The target is a phage-related protein, or possibly one domain of it, and the binder was a 120-residue nanobody. The site lies mainly on a helical face that mixes exposed charges with hydrophobic side chains, bordered by a strand and the N-terminal loop.

Target sequence: MKMPKPVEFRGSALDDLRSFPSDARREAGHQIDQVQNGHEPADWKPMPTVGKGVREIRIRDAGDAFRVIYVAKLGDTVYILHCFQKKTQKTAKGDLHLAEQRYRDLLKELGR

Starting nanobody: QVQLVESGGGLVQPGGSLRLSCAASGFTFDDYAMSWVRQAPGEGFEWVSSINIFGYTVDGDSAKGRFTTSRDDAKNTLYLQMSNLQPEDTGVYYCATSLGLRGLANAQSWGQGTQVTVSS

Predicted starting complex, target first:
């Protein structure tokens, strides 16, 4: 049996995901499991403004929108960069900046 | 040191229900996926279900539609709610820390088990 990719949460991303409402948190867990097993999330989009290969998982719960920004093509690990509730149709500059900062920090840590 | 103690087993009539608990200590429970595994008399081990750290569950064939796995991270406790139990569900039920959500091979540290007997 092929083992799924490990997952690593950057900065406060794990705590942020744990703070999602329980249904949204559970659904995020489902989608991360899919990515760990080499599949694409059910609903995602590329995030080139954050970095090459970066994607956002899109989750809705009770009319609210949640996002999980990740990258999985830097090696054998799924990196979760930022988890947040989307308050407007446009992703807030603070959330994009934080995800980008964590992406850059990750590349430096990996020697890239 | 990982310690897992199962409880809640017992004798129940066919069609009945039981709720198993698994008390965890000696590690950061919140950081681990968990599995339920069972062993019927004279049989090998069978994976029952798994749950990741966010509450997403994957069920084995024997559990689908009848068993619900949950966790309470504040209480360091894993649960298995079993319903519509049948004699074939008789066995010792173990909880385990798990490296993944599918199959027996991912189970790492195991508890001592709790006996479930379904009989008239």
């Amino acid at each position: 049996m092929k083992m799924p990719k490990p997952v690593e949460f950057r900065g406060s991303a794990l705590d942020d995901l744990r703070s999602f409402p329980s249904d949204a948190r559970r659904e995020a867990g489902h989608q991360i499991d899919q990515v760990q097993n080499g599949h694409e999330p059910a609903d995602w989009k590329p995030m080139p403004t954050v970095g090459k290969g970066v994607r956002e998982i899109r989750i809705r719960d009770a009319g609210d929108a949640f996002r999980v920004i990740y990258v999985a093509k830097l090696g054998d690990t799924v990196y979760i960069l930022h988890c947040f509730q989307k308050k407007t149709q446009k992703t807030a500059k603070g959330d994009l900046h934080l995800a980008e900062q964590r992406y850059r920090d990750l590349l430096k840590e990996l020697g890239r | 040191q990982v310690q897992l103690v199962e409880s809640g087993g017992g004798l129940v009539q066919p069609g009945g229900s039981l709720r198993l608990s698994c008390a965890a200590s000696g590690f950061t429970f919140d950081d681990y996926a968990m599995s339920w595994v069972r062993q019927a008399p004279g049989e090998g081990f069978e994976w029952v279900s798994s749950i990741n750290i966010f509450g997403y569950t994957v069920d084995g064939d024997s559990a689908k539609g009848r068993f619900t796995t949950s966790r309470d991270d504040a209480k360091n406790t894993l649960y298995l709610q079993m319903s519509n139990l049948q004699p074939e569900d008789t066995g010792v039920y173990y909880c385990a820390t798990s490296l993944g959500l599918r199959g027996l091979a991912n189970a790492q540290s195991w508890g001592q088990g709790t006996q479930v007997t379904v009989s008239s």

Numbering runs sequentially along each chain rather than by an antibody scheme. All structures and outcomes here were computed, not measured: a change in binding means a change in how a structure prediction rated the interface.

At the start, the nanobody's CDR1 met target Arg18, CDR2 lay across the surface around target Gly29, and CDR3 reached target Asp33. Each variant was built on and compared with the incumbent, the best design up to that point. Swaps always refer to the nanobody.

## Variant 1: position 54

F54G ranked far worse. In CDR2, Phe54 had packed against target Phe9, Leu14, Leu17, Arg25 and Gly29, and with glycine there the nanobody could no longer be placed with confidence. Losing the ring probably left this largely hydrophobic patch uncovered. The starting design remained the incumbent.

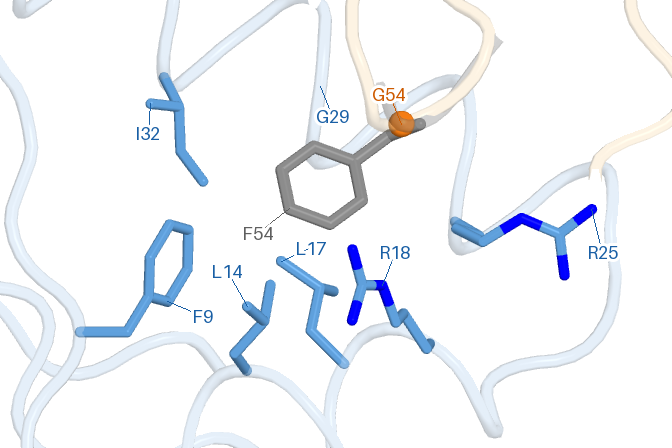
F54G laid onto the earlier pose near target Phe9, Leu14 and Leu17, with the old side chain in gray, the new residue in orange and the target in blue. In every panel, a dashed line is a polar contact in that particular model; the text counts only contacts that most of the models share.

## Variant 2: positions 55 and 56

With G55A+Y56H, the modelled interface deteriorated sharply. Both sit in CDR2, where Gly55 had grazed target Arg26 and Tyr56 had rested on target Gly29, His30 and Asp33. No reliable pose emerged. The smaller, more polar histidine may cover that helix poorly, though the added methyl at 55 could also have contributed.

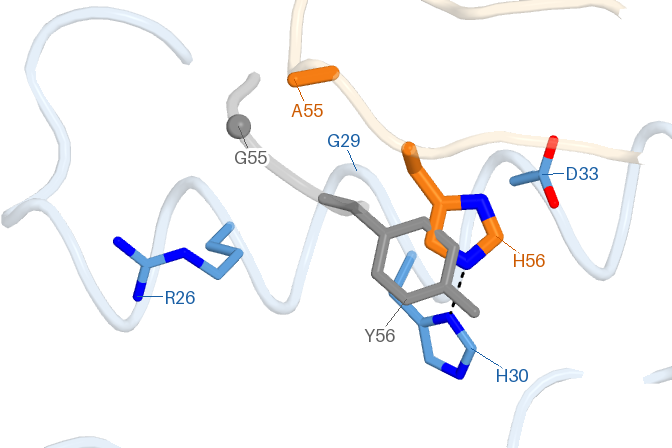
G55A+Y56H beside target Arg26, Gly29, His30 and Asp33.

## Variant 3: positions 56 and 102

Y56H+R102F made the modelled interaction much weaker, leaving the binding mode uncertain. Besides replacing the tyrosine, it removed the salt bridge from CDR3's Arg102 to target Asp33. Phenylalanine offers a carboxylate neither charge nor a conventional hydrogen bond, so either swap could have been costly.

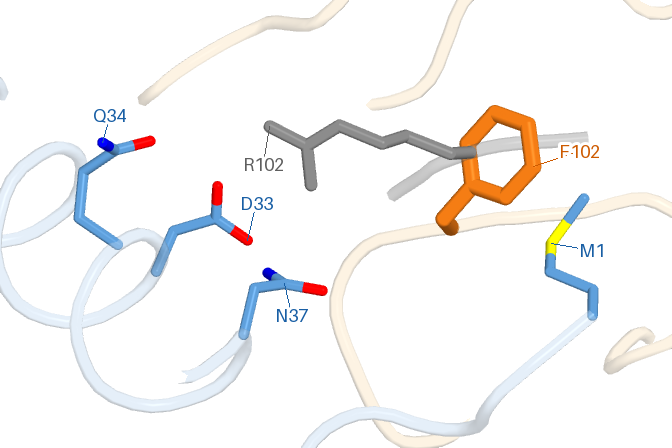
R102F overlaid on the earlier pose, near target Asp33, Gln34 and Asn37.

## Variant 4: positions 56 and 101

Y56A+L101H also ranked far below the incumbent. Tyr56 and CDR3's Leu101 had both leaned on target Asp33. Cutting one to a methyl and making the other polar plausibly undid that packing, but the docking was too uncertain to show it.

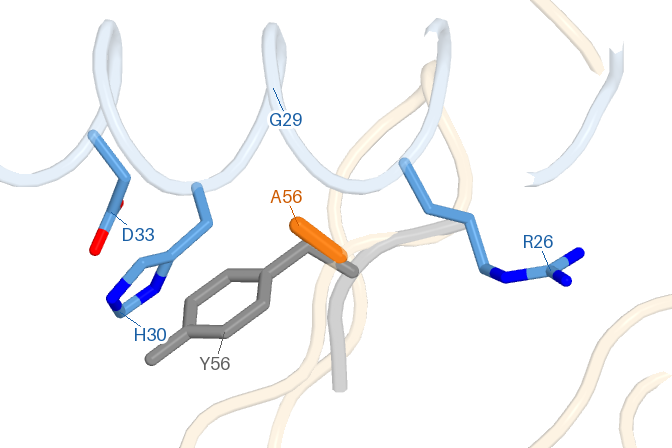
Y56A with target Arg26, Gly29, His30 and Asp33.

## Variant 5: position 31

D31V alone weakened the modelled interaction greatly. Asp31 in CDR1 had formed a salt bridge with target Arg18, and the valine variant found no convincing pose. Valine can neither pair with the guanidinium nor accept its hydrogen bonds, which suggests that this position needs a polar partner for the arginine.

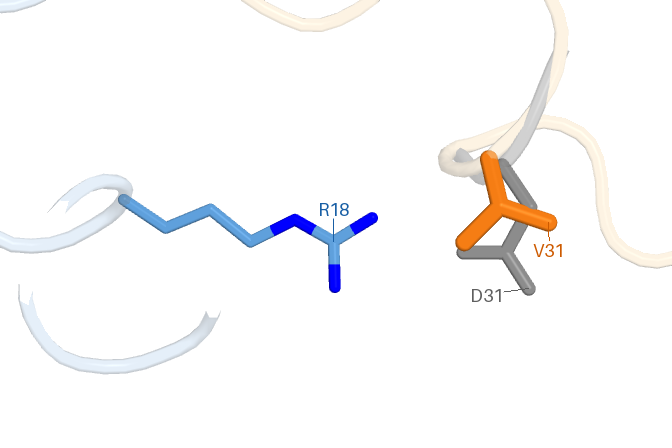
D31V superimposed on the earlier pose, beside target Arg18.

## Variant 6: positions 30, 54 and 102

The modelled interface deteriorated badly with D30E+F54L+R102Y, and no dependable complex was predicted. Asp30 in CDR1 had made a backbone hydrogen bond to target Arg18, which glutamate could in principle keep. The likelier liabilities were leucine, hydrophobic but without the flat ring of Phe54, and the loss of Arg102's charge opposite target Asp33.

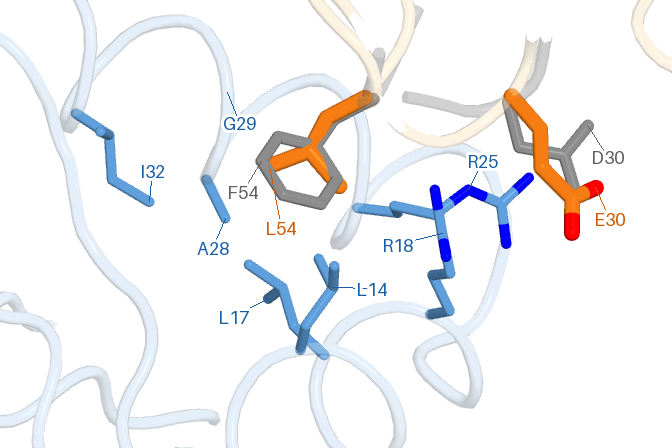
D30E and F54L near target Leu14, Leu17, Arg18 and Arg25.

## Variant 7: positions 30, 54 and 106

D30S+F54V+N106S ranked much worse. Asp30 had bonded to target Arg18 through the backbone, and Asn106 in CDR3 had no consistent contact, so suspicion falls on valine, probably too short to span the patch Phe54 covered. Without a trustworthy pose, that remains an inference.

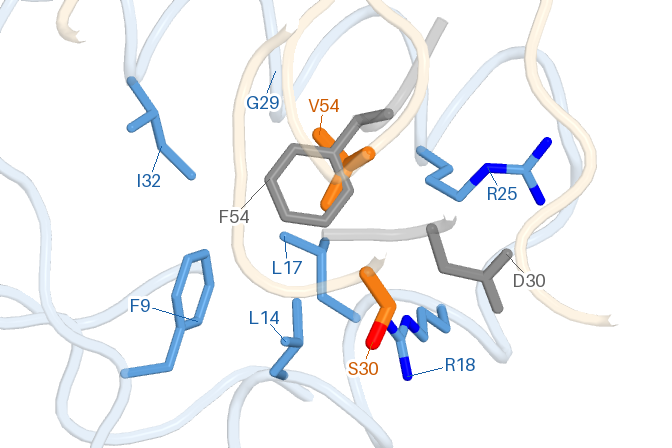
D30S and F54V with target Phe9, Leu14, Leu17 and Arg18.

## Variant 8: positions 56 and 106

Y56L+N106D gave a far weaker modelled interaction and no well-defined placement. A branched leucine may not reproduce the way Tyr56 lay over target Gly29 and His30. Asn106 had not been steadily engaged, but an effect of the new negative charge cannot be excluded.

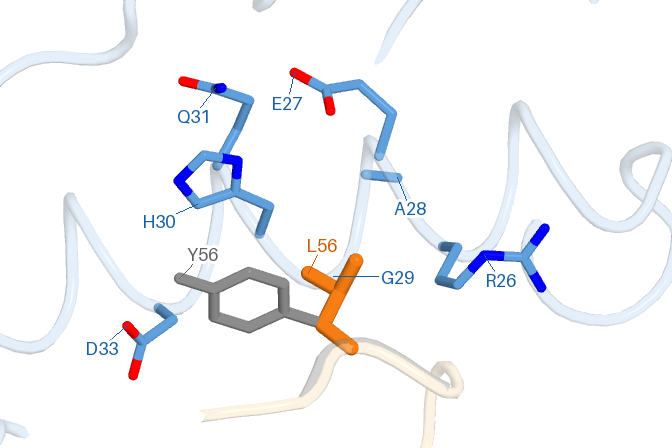
Y56L set onto the earlier pose, near target Gly29, His30 and Asp33.

## Variant 9: positions 54 and 55

Under F54E+G55T, the modelled interface deteriorated severely, and the pose became unreliable. In the old arrangement, glutamate would put a charge against target Leu14 and Leu17, which is usually costly. Threonine also added bulk where Gly55 had just brushed target Arg26.

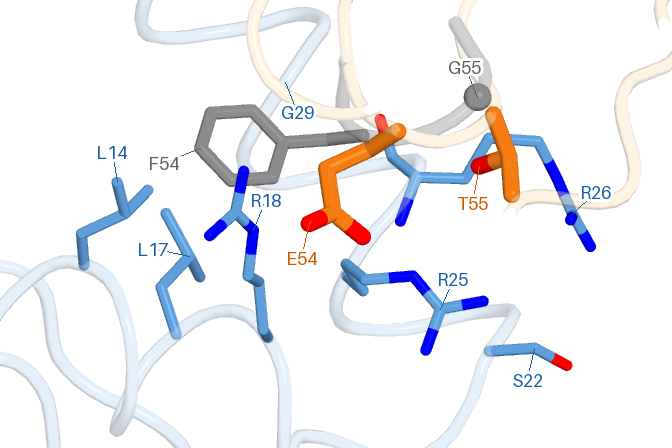
F54E+G55T laid onto the earlier pose, with target Leu14, Leu17, Arg25 and Arg26.

## Variant 10: positions 56 and 101

Y56R+L101I ranked far worse, so the starting design still stood. Arginine might have paired with target Asp33, yet no credible complex formed. It may have been a poor substitute for the tyrosine's packing, or isoleucine's branching may have spoiled the fit Leu101 had against the same aspartate.

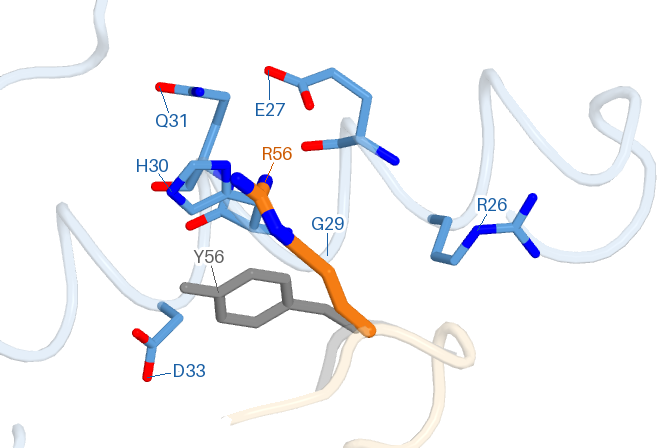
Y56R overlaid on the earlier pose, around target Gly29, His30 and Asp33.

## Variant 11: positions 30, 31 and 105

D30S+D31N+A105E strengthened the modelled interaction and became the incumbent. Ser30 kept the backbone hydrogen bond to target Arg18, while Asn31 replaced the salt bridge with a hydrogen bond. In CDR3, Glu105 lightly touched target Met1, where alanine had made no steady contact.

No single swap can take the credit. Still, set beside D31V, the result suggests that position 31 needed hydrogen bonding more than a negative charge.

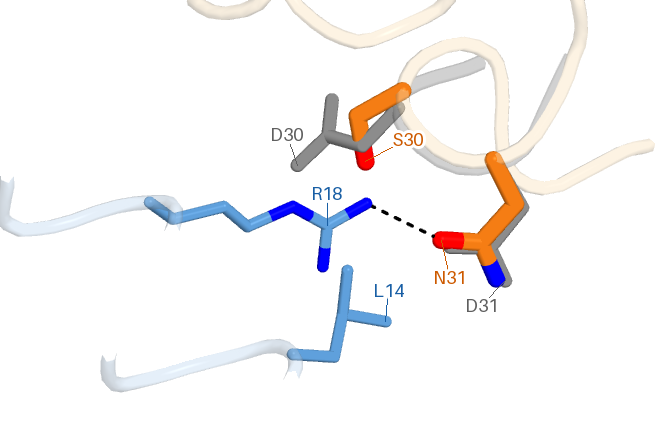
D30S and D31N next to target Leu14 and Arg18.

## Variant 12: position 106

The modelled interface improved with N106G, which was carried forward. In the new incumbent, Asn106 had come to pack against target Met3 in the N-terminal loop, whereas glycine only skimmed it. Reduced contact does not explain the gain; perhaps glycine let CDR3 settle more comfortably.

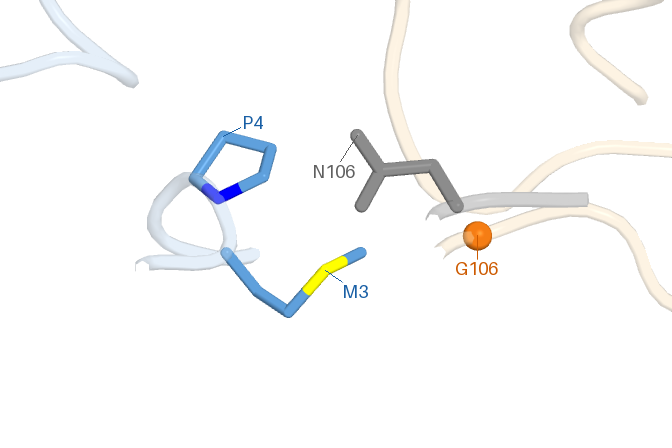
N106G beside target Met3 and Pro4.

## Variant 13: position 108

Q108G ranked worse and was dropped. Neither glutamine nor glycine at this CDR3 position held a lasting contact with the target, so the contacts offer no explanation. Extra loop flexibility is one possibility.

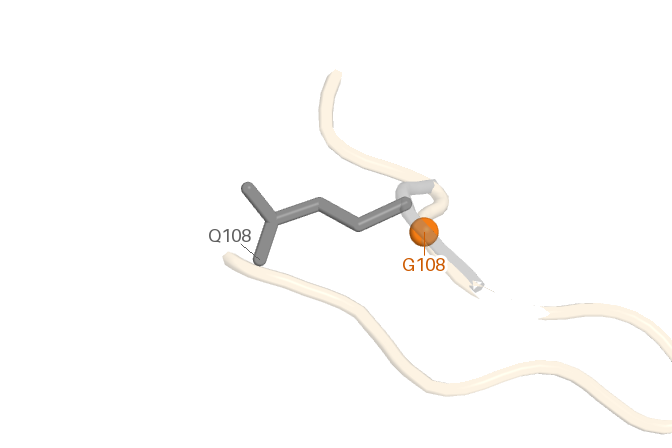
Q108G, with no target residue near enough to draw.

## Variant 14: positions 30 and 102

With S30W+R102Y, the modelled interaction became much weaker and the docking ambiguous. Tryptophan brought a large ring to where Ser30 had bonded to target Arg18, and tyrosine could not preserve Arg102's salt bridge to target Asp33. Crowding, lost charge or both may have been responsible.

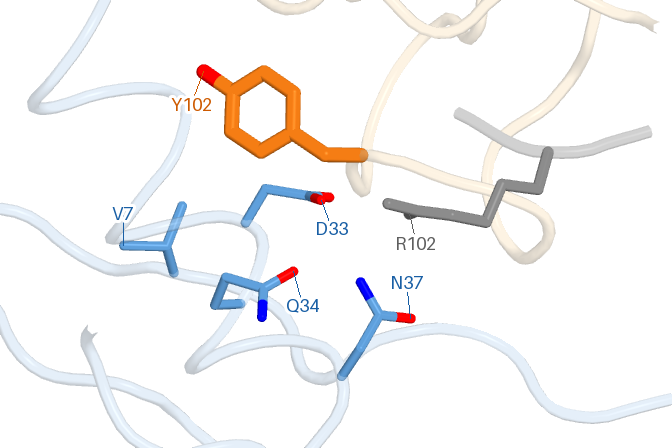
R102Y superimposed on the earlier pose, near target Asp33, Gln34 and Asn37.

## Variant 15: positions 53, 56 and 105

I53D+Y56F+E105S ranked far lower, with no secure pose. Ile53 in CDR2 had been in light contact with target Leu14 and Arg18, and Glu105 with target Met1 and Met3. Phenylalanine kept the ring at 56, but this does not show that the hydroxyl was essential, since a new charge beside Leu14 could also explain the loss.

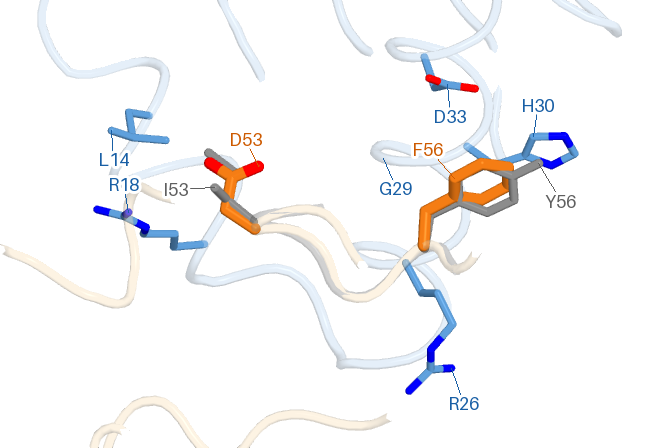
I53D and Y56F set onto the earlier pose, with target Leu14, Arg18, His30 and Asp33.

## Variant 16: positions 55 and 107

G55D+A107L improved the modelled interface and took over as the incumbent. Where Gly55 had merely grazed target Arg26, Asp55 made a backbone hydrogen bond to it, and an acidic group should be comfortable near an arginine. Position 107 in CDR3 had no steady contact before or after. The new bond is the visible explanation, although the leucine may have helped indirectly.

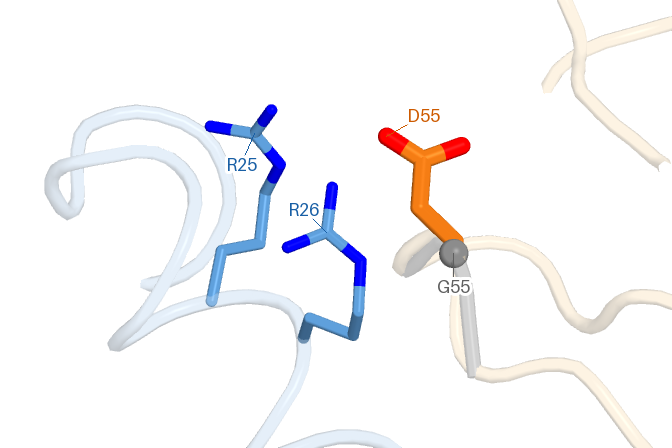
G55D beside target Arg25 and Arg26.

## Variant 17: positions 52 and 106

N52Y+G106N left the modelled interaction far weaker, without a reliable binding mode. Asn52 in CDR2 had hydrogen-bonded to the backbone of target Gly29, a close approach that tyrosine is probably too large to make. Restoring asparagine at 106, near target Met3, likely gave up the earlier gain, but previous incumbents had docked with it, making the tyrosine the main suspect.

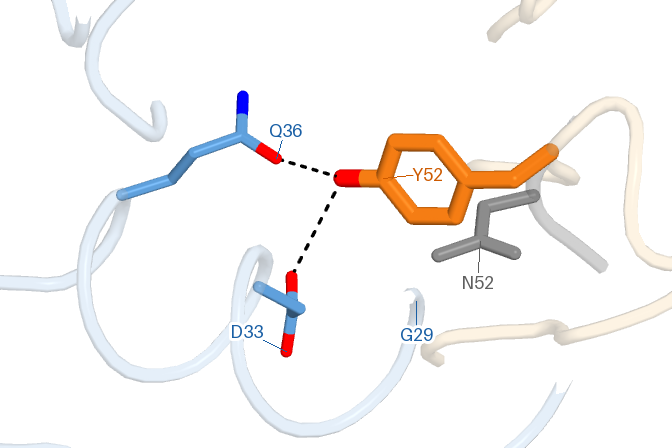
N52Y near target Gly29, Asp33 and Gln36.

## Variant 18: positions 31, 102 and 105

N31I+R102K+E105V ranked far worse. Ile31 lost the hydrogen bond to target Arg18 and only brushed that residue and Leu14. Lys102, despite its charge, kept no steady contact in place of the salt bridge to target Asp33. Val105 packed on target Met1 as well as the Met3 that glutamate had covered, and Phe54 gained packing on target Arg18. The added packing apparently could not compensate for the lost polar bonds.

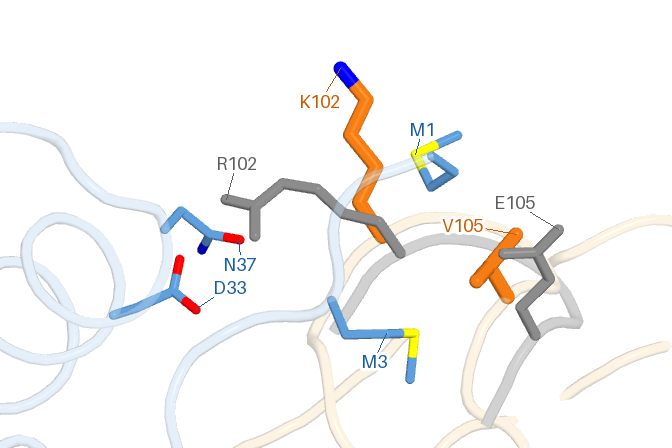
R102K and E105V with target Met1, Met3, Asp33 and Asn37.

## What the target wants

The best design was variant 16, which carried D30S+D31N+G55D+A105E+N106G+A107L relative to the start. It ranked far better than the starting nanobody, and its interface was predicted with confidence.

Final nanobody: QVQLVESGGGLVQPGGSLRLSCAASGFTFSNYAMSWVRQAPGEGFEWVSSINIFDYTVDGDSAKGRFTTSRDDAKNTLYLQMSNLQPEDTGVYYCATSLGLRGLEGLQSWGQGTQVTVSS

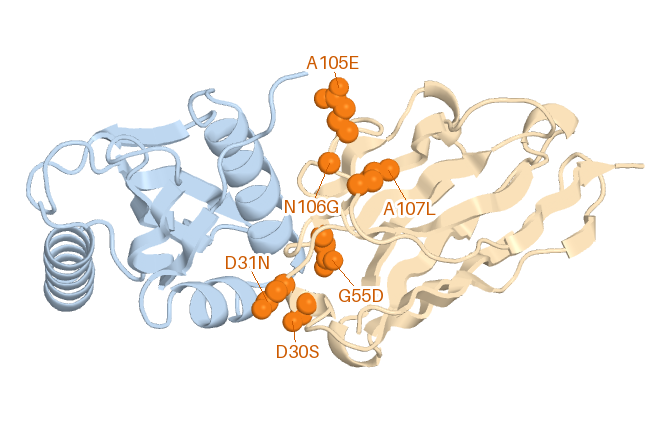
The final complex, with the target in pale blue, the nanobody in pale orange and the changed side chains as orange spheres.

The predictions favor a CDR2 with phenylalanine at 54, covering the target patch around Phe9, Leu14 and Leu17. Around it, they favor Asn52 bonding to the target's Gly29 backbone, Asp55 beside target Arg26, and Tyr56 lying over target Gly29, His30 and Asp33. Every variant that replaced Phe54 or Tyr56 fared far worse, though only Phe54 was changed alone.

In CDR1, target Arg18 was best served by the neutral polar pair Ser30 and Asn31, both hydrogen-bonded to it. In CDR3, the models favor Arg102 paired with target Asp33 and Leu101 packed alongside, although neither was tested in isolation. Leu99 and Glu105 rested on target Met3, and glycine was preferred to asparagine at 106.

The predictions argue against shrinking or charging position 54, putting a hydrophobe at 31 or glycine at 108. Less certainly, they disfavor bulky rings at 30 or 52 and exchanging Arg102 for an aromatic residue or even lysine.